# Fitting a nanobody to a Fic-like C-terminal domain

This site mixes acidic and basic side chains with exposed backbone and small nonpolar patches, spread over a helix, a strand and loops. A binder has to replace the water around the polar groups it buries while also fitting the nonpolar surfaces. The target is a Bacillota protein containing a Fic-like (filamentation induced by cAMP) C-terminal domain, and the binder is a nanobody.

Target sequence: MNHNLVGDIHQVTHQDAELSTVSEQILAFCTKTKSKKELAAFCGFKDLRNFTLKHINPLLESGQLEMTIPDKPKSRNQKYITVHSE

Starting nanobody: EVQLVESGGGLVQPGGSLRLSCAASGFTLSERAMSWVRQAPGKGLEWIGRIAQNGHTRYNPSLESLVTISRDNSKNTLYLQMNSLRAEDTATYYCARVDYGDAPGYDDFWFDVWGQGTTVTVSS

Predicted starting complex, target first:
């Protein structure tokens, strides 16, 4: 009945799709506070530095994610929470 | 050249209010997360708060009820409103651009551009 596709398939590049999906996973997972290790494990990343640079930091810069201890960014107790949009 | 210039400091009485300004040039302020930081005489740096690209603000919990960060994108200017000022709020106040980018190792962010600061003195 219905056509299965709109014109040419414009595949989101693997990198773009991966970044969007990971960002969506982080924001959905952090509706309650999570540590960086919990986030990396949930998203399937072993390299915390790369995970932080590619996925955590852009969400902090945009304001979609925030730190629970923002005055001590290096705290070993640091956790992250999704900012609900209004 | 990327620059931040603070202004609006001065002498204020306890209980008073003051608004500081930070004029940015060489970059678009709304495209970056920005912070205010202060340093009391003889003390270390104290983070005051941050405004993100989308306008969301986050504050040092100890100051949250006394401060408000805002910006005017048409003037490329960041503001810090301070209320109920006390003697312990005497400090040099800096605006700083947050760098979440390729920071080394284990730090989540640092500040890559600083203003020269503006001095606030709270005294009767």
């Amino acid at each position: 009945m219905n056509h299965n596709l709109v014109g040419d398939i414009h595949q989101v590049t693997h990198q773009d799709a991966e970044l969007s999906t990971v960002s969506e996973q982080i924001l959905a997972f952090c509706t309650k506070t999570k540590s960086k290790k919990e986030l990396a494990a949930f998203c399937g990343f072993k390299d915390l530095r790369n995970f932080t640079l590619k996925h955590i930091n852009p969400l902090l810069e945009s304001g979609q994610l925030e730190m629970t201890i923002p005055d001590k960014p290096k705290s070993r107790n640091q956790k992250y929470i999704t900012v609900h949009s209004e | 050249e990327v620059q931040l210039v603070e202004s609006g400091g001065g002498l204020v009485q306890p209980g008073g209010s003051l608004r500081l300004s930070c004029a940015a040039s060489g970059f678009t302020l709304s495209e970056r997360a920005m912070s205010w930081v202060r340093q009391a005489p003889g003390k270390g740096l104290e983070w005051i708060g941050r405004i993100a690209q989308n306008g969301h603000t986050r504050y040092n919990p100890s100051l949250e009820s006394l401060v408000t960060i805002s910006r005017d994108n048409s003037k490329n200017t960041l503001y810090l409103q301070m209320n109920s000022l006390r003697a312990e709020d005497t400090a040099t106040y800096y605006c700083a651009r947050v760098d979440y980018g390729d920071a080394p190792g284990y730090d989540d962010f640092w500040f890559d551009v600083w203003g020269q600061g503006t001095t606030v003195t709270v005294s009767s």

All structures, and all judgments of whether a mutation strengthens, weakens or preserves binding, are computed rather than measured. Each trial modifies the reference, meaning the best design so far. Numbering is sequential along each chain, and CDR1 to CDR3 are the nanobody's binding loops.

## Trial 1

Problem: Is binding to the target preserved in the L29F variant?

Solution: No, it is predicted to fall, so the mutation is dropped. The binder's Leu29, in CDR1, has no steady target contact, and the variant cannot be placed reliably. Contacts do not explain the loss; the larger ring may disturb the loop.

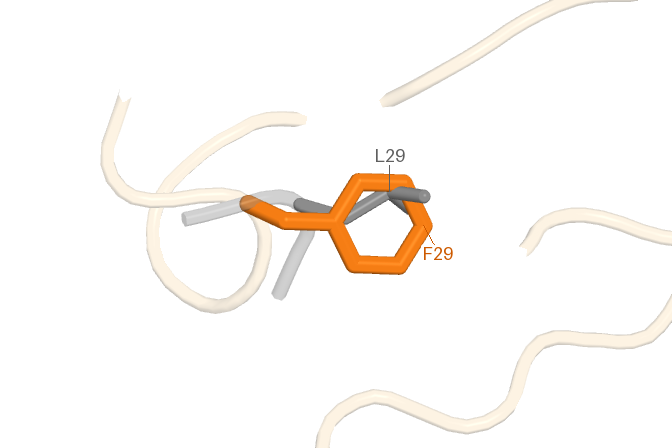
L29F on the earlier pose, with the old side chain gray and the new orange; target residues, blue in other close-ups, are too distant to draw. The close-ups each come from a single predicted structure, whose polar contacts are dashed; the text goes by what most predictions agree on, which may be fewer bonds.

## Trial 2

Problem: What is the expected binding outcome of R58K?

Solution: Likely impaired, so the reference stays. In CDR2, Arg58 forms a salt bridge with target Glu66, rests against Glu66 and Pro70, and hydrogen-bonds to the Met67 backbone. The lysine variant has no dependable pose. Since lysine keeps the charge, arginine's flat, branched guanidinium group is probably what reaches several partners at once.

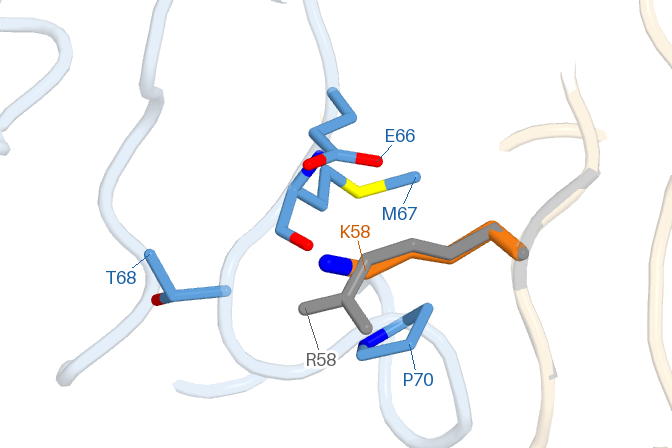
R58K on the earlier pose, beside target Glu66, Met67 and Pro70.

## Trial 3

Problem: Does A52K reduce the binder's affinity?

Solution: Yes, predicted affinity drops, and alanine is kept. Ala52 in CDR2 only grazes the target from Leu60 to Gly63. With lysine the binding mode is uncertain; a long side chain may be hard to accommodate so near the target.

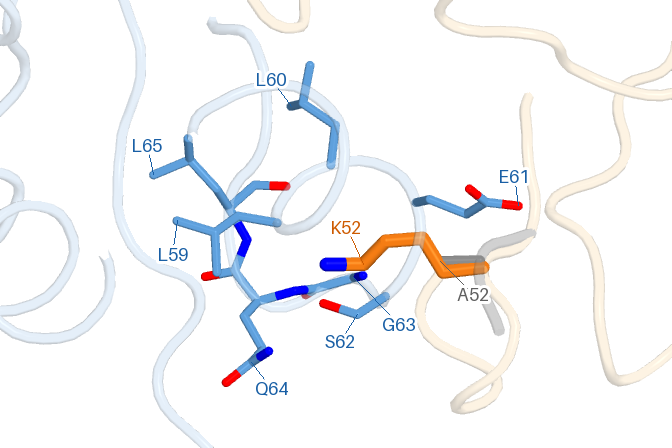
A52K on the earlier pose, beside target Leu59 through Leu65.

## Trial 4

Problem: True or false: Q53N+R58N+Y100N+D108Y binds less tightly than the reference.

Solution: True, as modelled, and the set is discarded. In CDR2, Gln53 shares a backbone hydrogen bond with target Glu61, and Arg58 pairs with target Glu66. In CDR3, Tyr100 covers target Asn57, Leu60 and Glu61, while Asp108 brushes target Pro73. No convincing complex emerges for the variant. Shortening Arg58 and Tyr100 plausibly hurts, but no mutation is isolated.

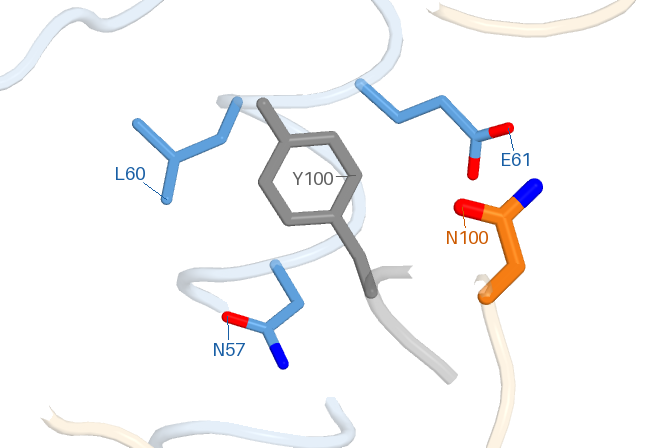
Y100N on the earlier pose, with target Asn57, Leu60 and Glu61.

## Trial 5

Problem: Is binding preserved with R32L+D107G?

Solution: No, computed binding is reduced, and neither is kept. Arg32 in CDR1 forms a salt bridge with target Glu61, whereas Asp107 in CDR3 hardly meets target Lys74. The variant's placement is unresolved. Leucine cannot pair with a carboxylate, a likely cost, though glycine could also loosen CDR3.

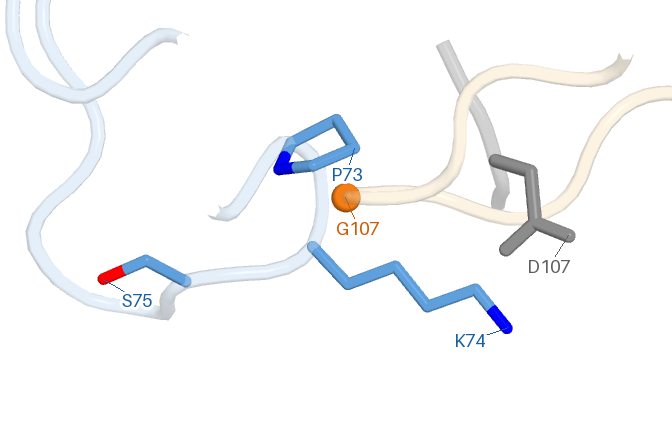
D107G on the earlier pose, near target Pro73, Lys74 and Ser75.

## Trial 6

Problem: How is R32Y+Y59G expected to compare with the reference?

Solution: Binding is likely impaired, and the reference holds. The binder again loses the charge facing target Glu61, along with CDR2's Tyr59 ring, which skims target Pro70. The new contacts cannot be established, and either loss could be responsible.

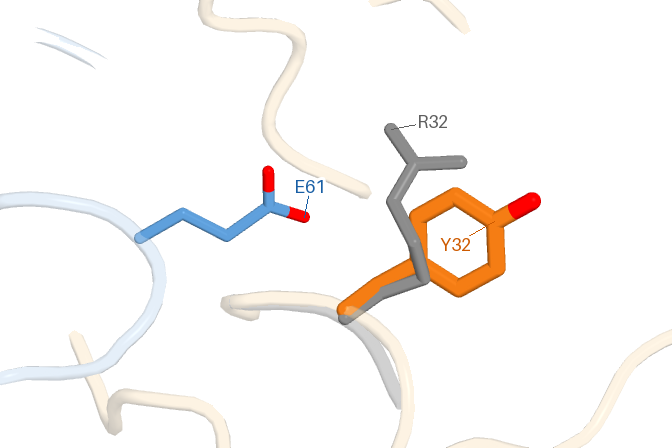
R32Y on the earlier pose, facing target Glu61.

## Trial 7

Problem: Does G105A reduce affinity for the target?

Solution: Yes, it is predicted to, so glycine stays. Gly105 in CDR3 makes only glancing contact with target Arg49, and the variant lacks a trustworthy pose. Contacts offer little explanation, but the loop may need backbone angles that favor glycine.

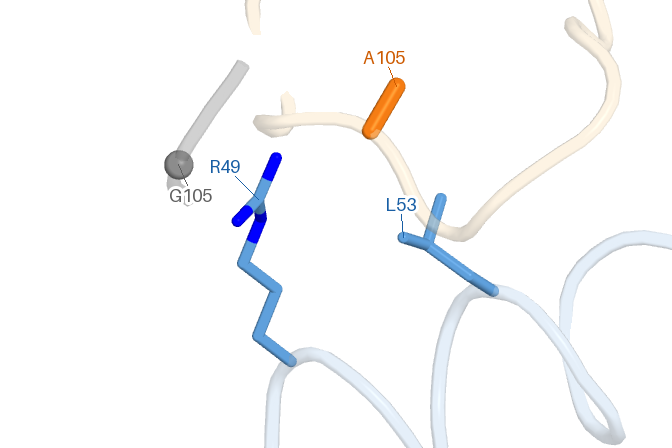
G105A on the earlier pose, near target Arg49 and Leu53.

## Trial 8

Problem: True or false: the D108R variant binds less tightly than the reference.

Solution: True, by prediction, and it is set aside. Asp108 in CDR3 only brushes target Pro73, and the variant's orientation is unclear. Target Lys36 and Lys74 lie nearby, so reversing the charge may introduce repulsion.

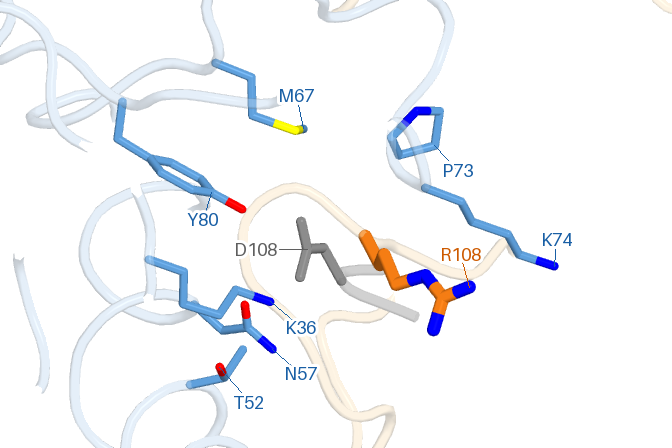
D108R on the earlier pose, among target residues including Lys36, Pro73 and Lys74.

## Trial 9

Problem: Does binding hold up in the H56V variant?

Solution: No, modelled binding weakens, and histidine remains. His56 in CDR2 hydrogen-bonds to target Glu66 and leans on target Val83. The variant has no well-defined placement. Valine's side chain is shorter and cannot hydrogen-bond, so it probably serves both neighbors less well.

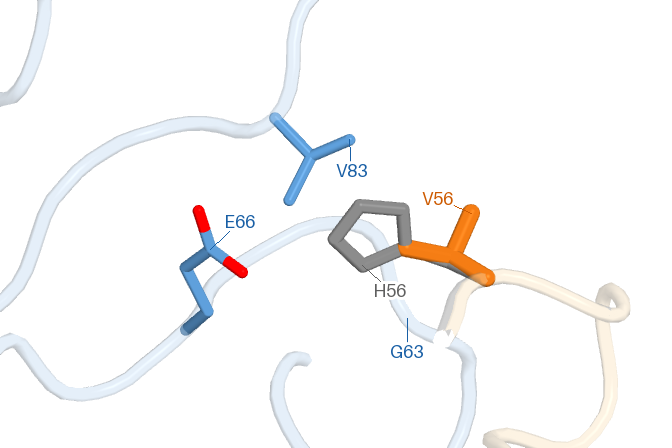
H56V on the earlier pose, with target Gly63, Glu66 and Val83.

## Trial 10

Problem: What binding outcome is expected for Q53T+P104L?

Solution: Likely improved, and this variant becomes the reference. In CDR2, Thr53 keeps glutamine's backbone bond to target Glu61 and adds a hydrogen bond to that residue's backbone, while giving up packing against target Ser62. In CDR3, Pro104 has no steady partner, but Leu104 reaches target Leu48 and Arg49.

The binder's Gly101 also gains a backbone hydrogen bond to target Asn57, and its Asp102 now lies against target Arg49. Threonine's short-reach hydroxyl, leucine's nonpolar surface or both could account for the gain.

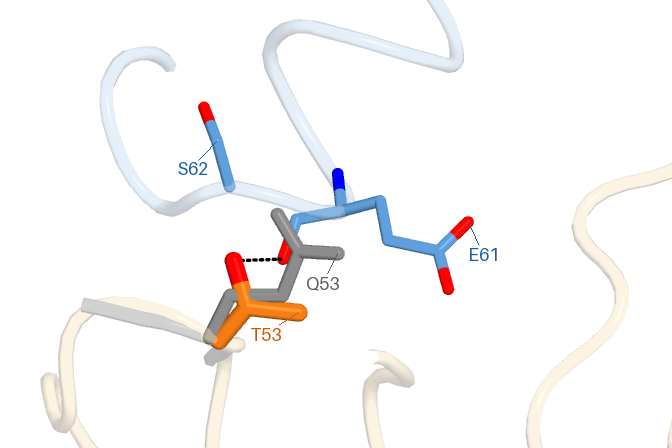
Q53T beside target Glu61 and Ser62.

## Trial 11

Problem: Does D102Q reduce the binder's affinity?

Solution: No, it raises predicted affinity and is carried forward. Asp102 in CDR3 lies against target Arg49, whereas Gln102 has no lasting contact. The binder's Gly101 and Leu104 lose their recent gains, while its Trp110 settles against target Pro73. Removing the charge may let the loop rearrange, but the contacts alone do not explain the improvement.

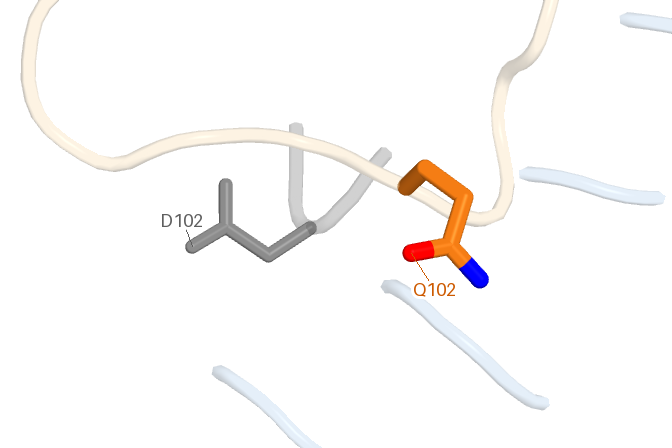
D102Q with the old binder laid onto the new pose and no target residue near enough to draw.

## Trial 12

Problem: True or false: R32K+A52T+G101W+W110K binds less tightly than the reference.

Solution: True, predicted binding is far weaker, and all are rejected. In the reference, Arg32 pairs with target Glu61 and Trp110 covers target Pro73 and Lys74. The small Ala52 grazes target Leu60 to Gly63, and Gly101 grazes target Leu53 and Asn57. The variant yields no credible pose. Crowding at those small positions is one possible cause among several.

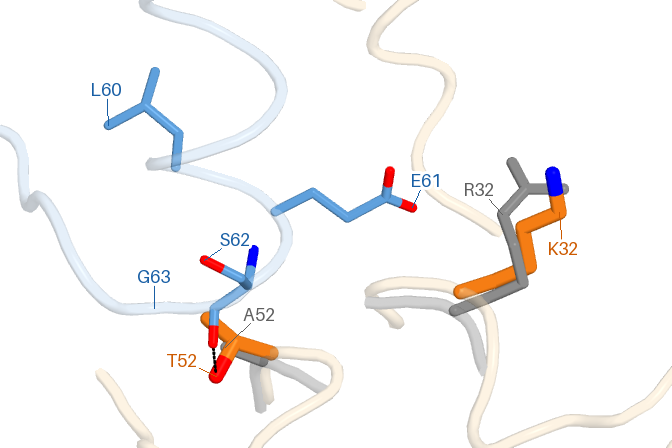
A52T and R32K beside target Leu60 through Gly63.

## Trial 13

Problem: Is binding preserved in the W110G variant?

Solution: Preserved and improved, as computed, making this the reference. Glycine gives up the CDR3 tryptophan's contacts with target Pro73 and Lys74. Meanwhile the binder's Tyr100 gains packing against target Met67, and its His56 loses packing against target Glu66. The bulky indole may have constrained the loop more than its contacts repaid.

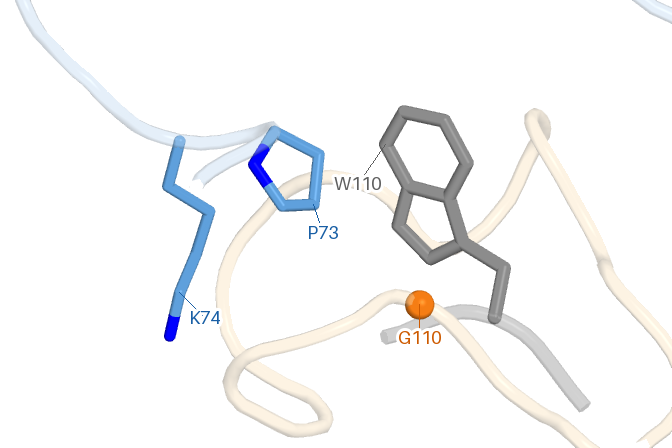
W110G near target Pro73 and Lys74.

## Trial 14

Problem: What is the expected effect of T53Y+H56F+Y100L+F109M on binding?

Solution: Likely severely impaired, so the reference is unchanged. The set replaces Thr53, bonded to the target's Glu61 backbone, and His56, against target Val83. It also removes the rings of Tyr100, over the target helix, and CDR3's Phe109, against target Asp71. The variant cannot be positioned with confidence. Shape may matter more than hydrophobicity here, though the effects cannot be separated.

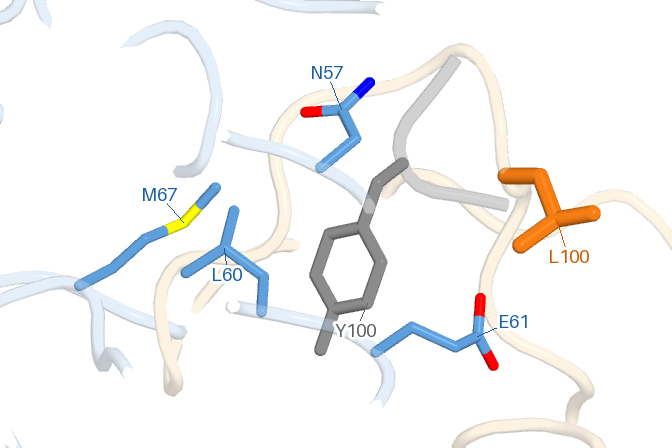
Y100L on the earlier pose, with target Asn57, Leu60, Glu61 and Met67.

## Trial 15

Problem: Does G101A+A103L+L104G+D107N reduce affinity?

Solution: No, modelled affinity rises, and all these CDR3 mutations are kept. Ala103 only brushes target Lys74, but Leu103 nestles against Pro73 and Lys74, whose ring and hydrocarbon stem suit a nonpolar partner. The binder's Ala101 and Gly104 touch lightly, like their predecessors, and Asn107 newly grazes target Lys74.

The binder also gains hydrogen bonds from Arg50 to the target's Leu60 backbone and from the Gly105 backbone to target Lys74, and its Asn60 meets target Asp71. Its Ala33 and Thr53 each lose hydrogen bonding to target Glu61, though Thr53 keeps its backbone pairing, and Tyr100 leaves target Met67. Leu103 is a plausible contributor, but credit belongs to the set.

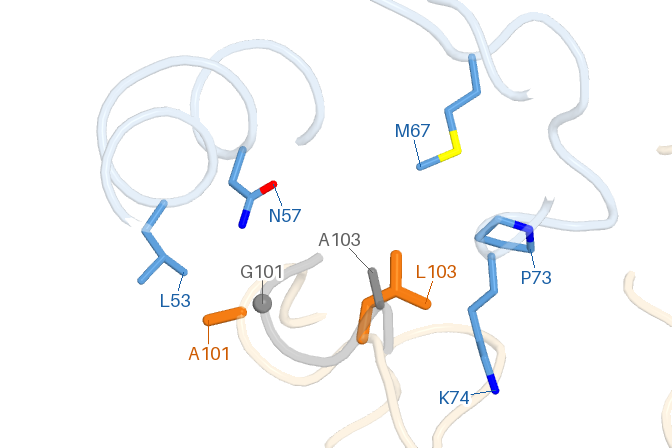
A103L and G101A with target Leu53, Asn57, Met67, Pro73 and Lys74.

## Trial 16

Problem: True or false: A52K+H56Y+R58N+A101N binds less tightly than the reference.

Solution: True, by a large predicted margin, so none is adopted. New contacts do form: Lys52 makes a salt bridge with target Glu66, Tyr56 covers target Glu66 and Val83, and Asn101 hydrogen-bonds to target Asn57. However, Asn58 offers target Glu66 a hydrogen bond in place of arginine's salt bridge and misses the Met67 backbone. Lys52 also takes over Arg50's bond to the target's Leu60 backbone. The additions apparently cannot replace what the arginines provide.

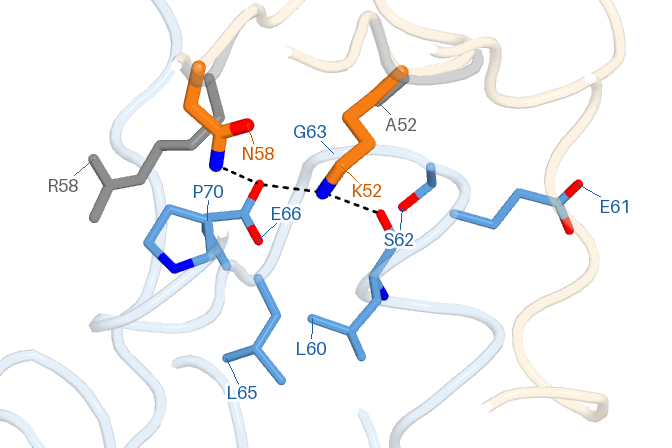
A52K and R58N among target residues including Leu60, Glu61, Glu66 and Pro70.

## Trial 17

Problem: Is binding preserved with Y100T+D108I?

Solution: No, predicted binding falls sharply, and the reference stands. Its Tyr100 spans target Asn57, Leu60 and Glu61, and its Asp108 now forms a salt bridge with target Lys74. No reliable complex is found for the variant. Threonine lacks the broad ring and isoleucine the charge, so both may contribute.

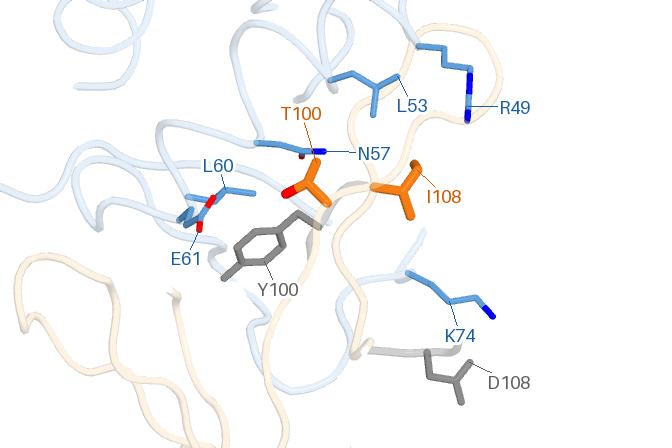
D108I and Y100T on the earlier pose, near target residues including Asn57, Leu60, Glu61 and Lys74.

## What this target wants

The best design comes from trial 15 and carries Q53T+G101A+D102Q+A103L+P104G+D107N+W110G. It is predicted to bind far better than the starting nanobody, with a confidently modelled interface.

Final sequence: EVQLVESGGGLVQPGGSLRLSCAASGFTLSERAMSWVRQAPGKGLEWIGRIATNGHTRYNPSLESLVTISRDNSKNTLYLQMNSLRAEDTATYYCARVDYAQLGGYNDFGFDVWGQGTTVTVSS

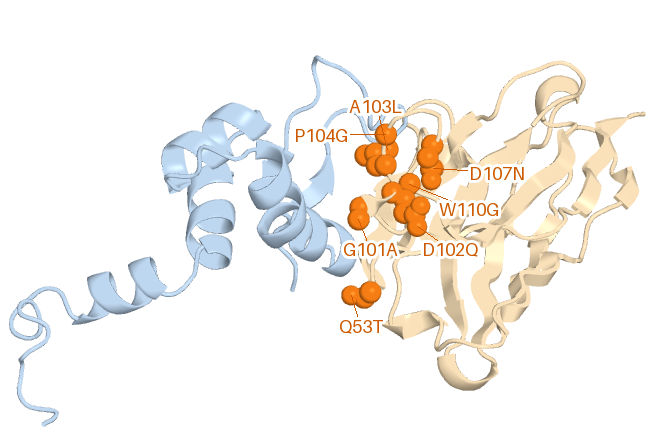
The final complex, with the target pale blue, the binder pale orange and side chains that differ from the start as orange spheres.

The predictions favor arginine at binder positions 32 and 58, facing target Glu61 and Glu66; at 58, even lysine falls short. They favor hydrogen bonds from the binder's Arg50, Thr53 and Asn54 to the target backbone from Leu60 to Ser62, with histidine at 56 beside target Val83. Framework Trp47 and Asn60, both untested, cover target Pro70 and Asp71.

In CDR3, the favored arrangement puts aromatic Tyr100 over the target helix, nonpolar Leu103 and Phe109 against target Pro73, and flexible Gly105 and acidic Asp108 beside target Lys74. Glutamine is preferred to aspartate at 102, and glycine to tryptophan at 110.

The predictions discourage phenylalanine at binder position 29, lysine at 52 and a positive charge at 108. Bulk at 101 and loss of Arg32 or the Tyr100 ring also look unfavorable, although that evidence comes only from combined mutations.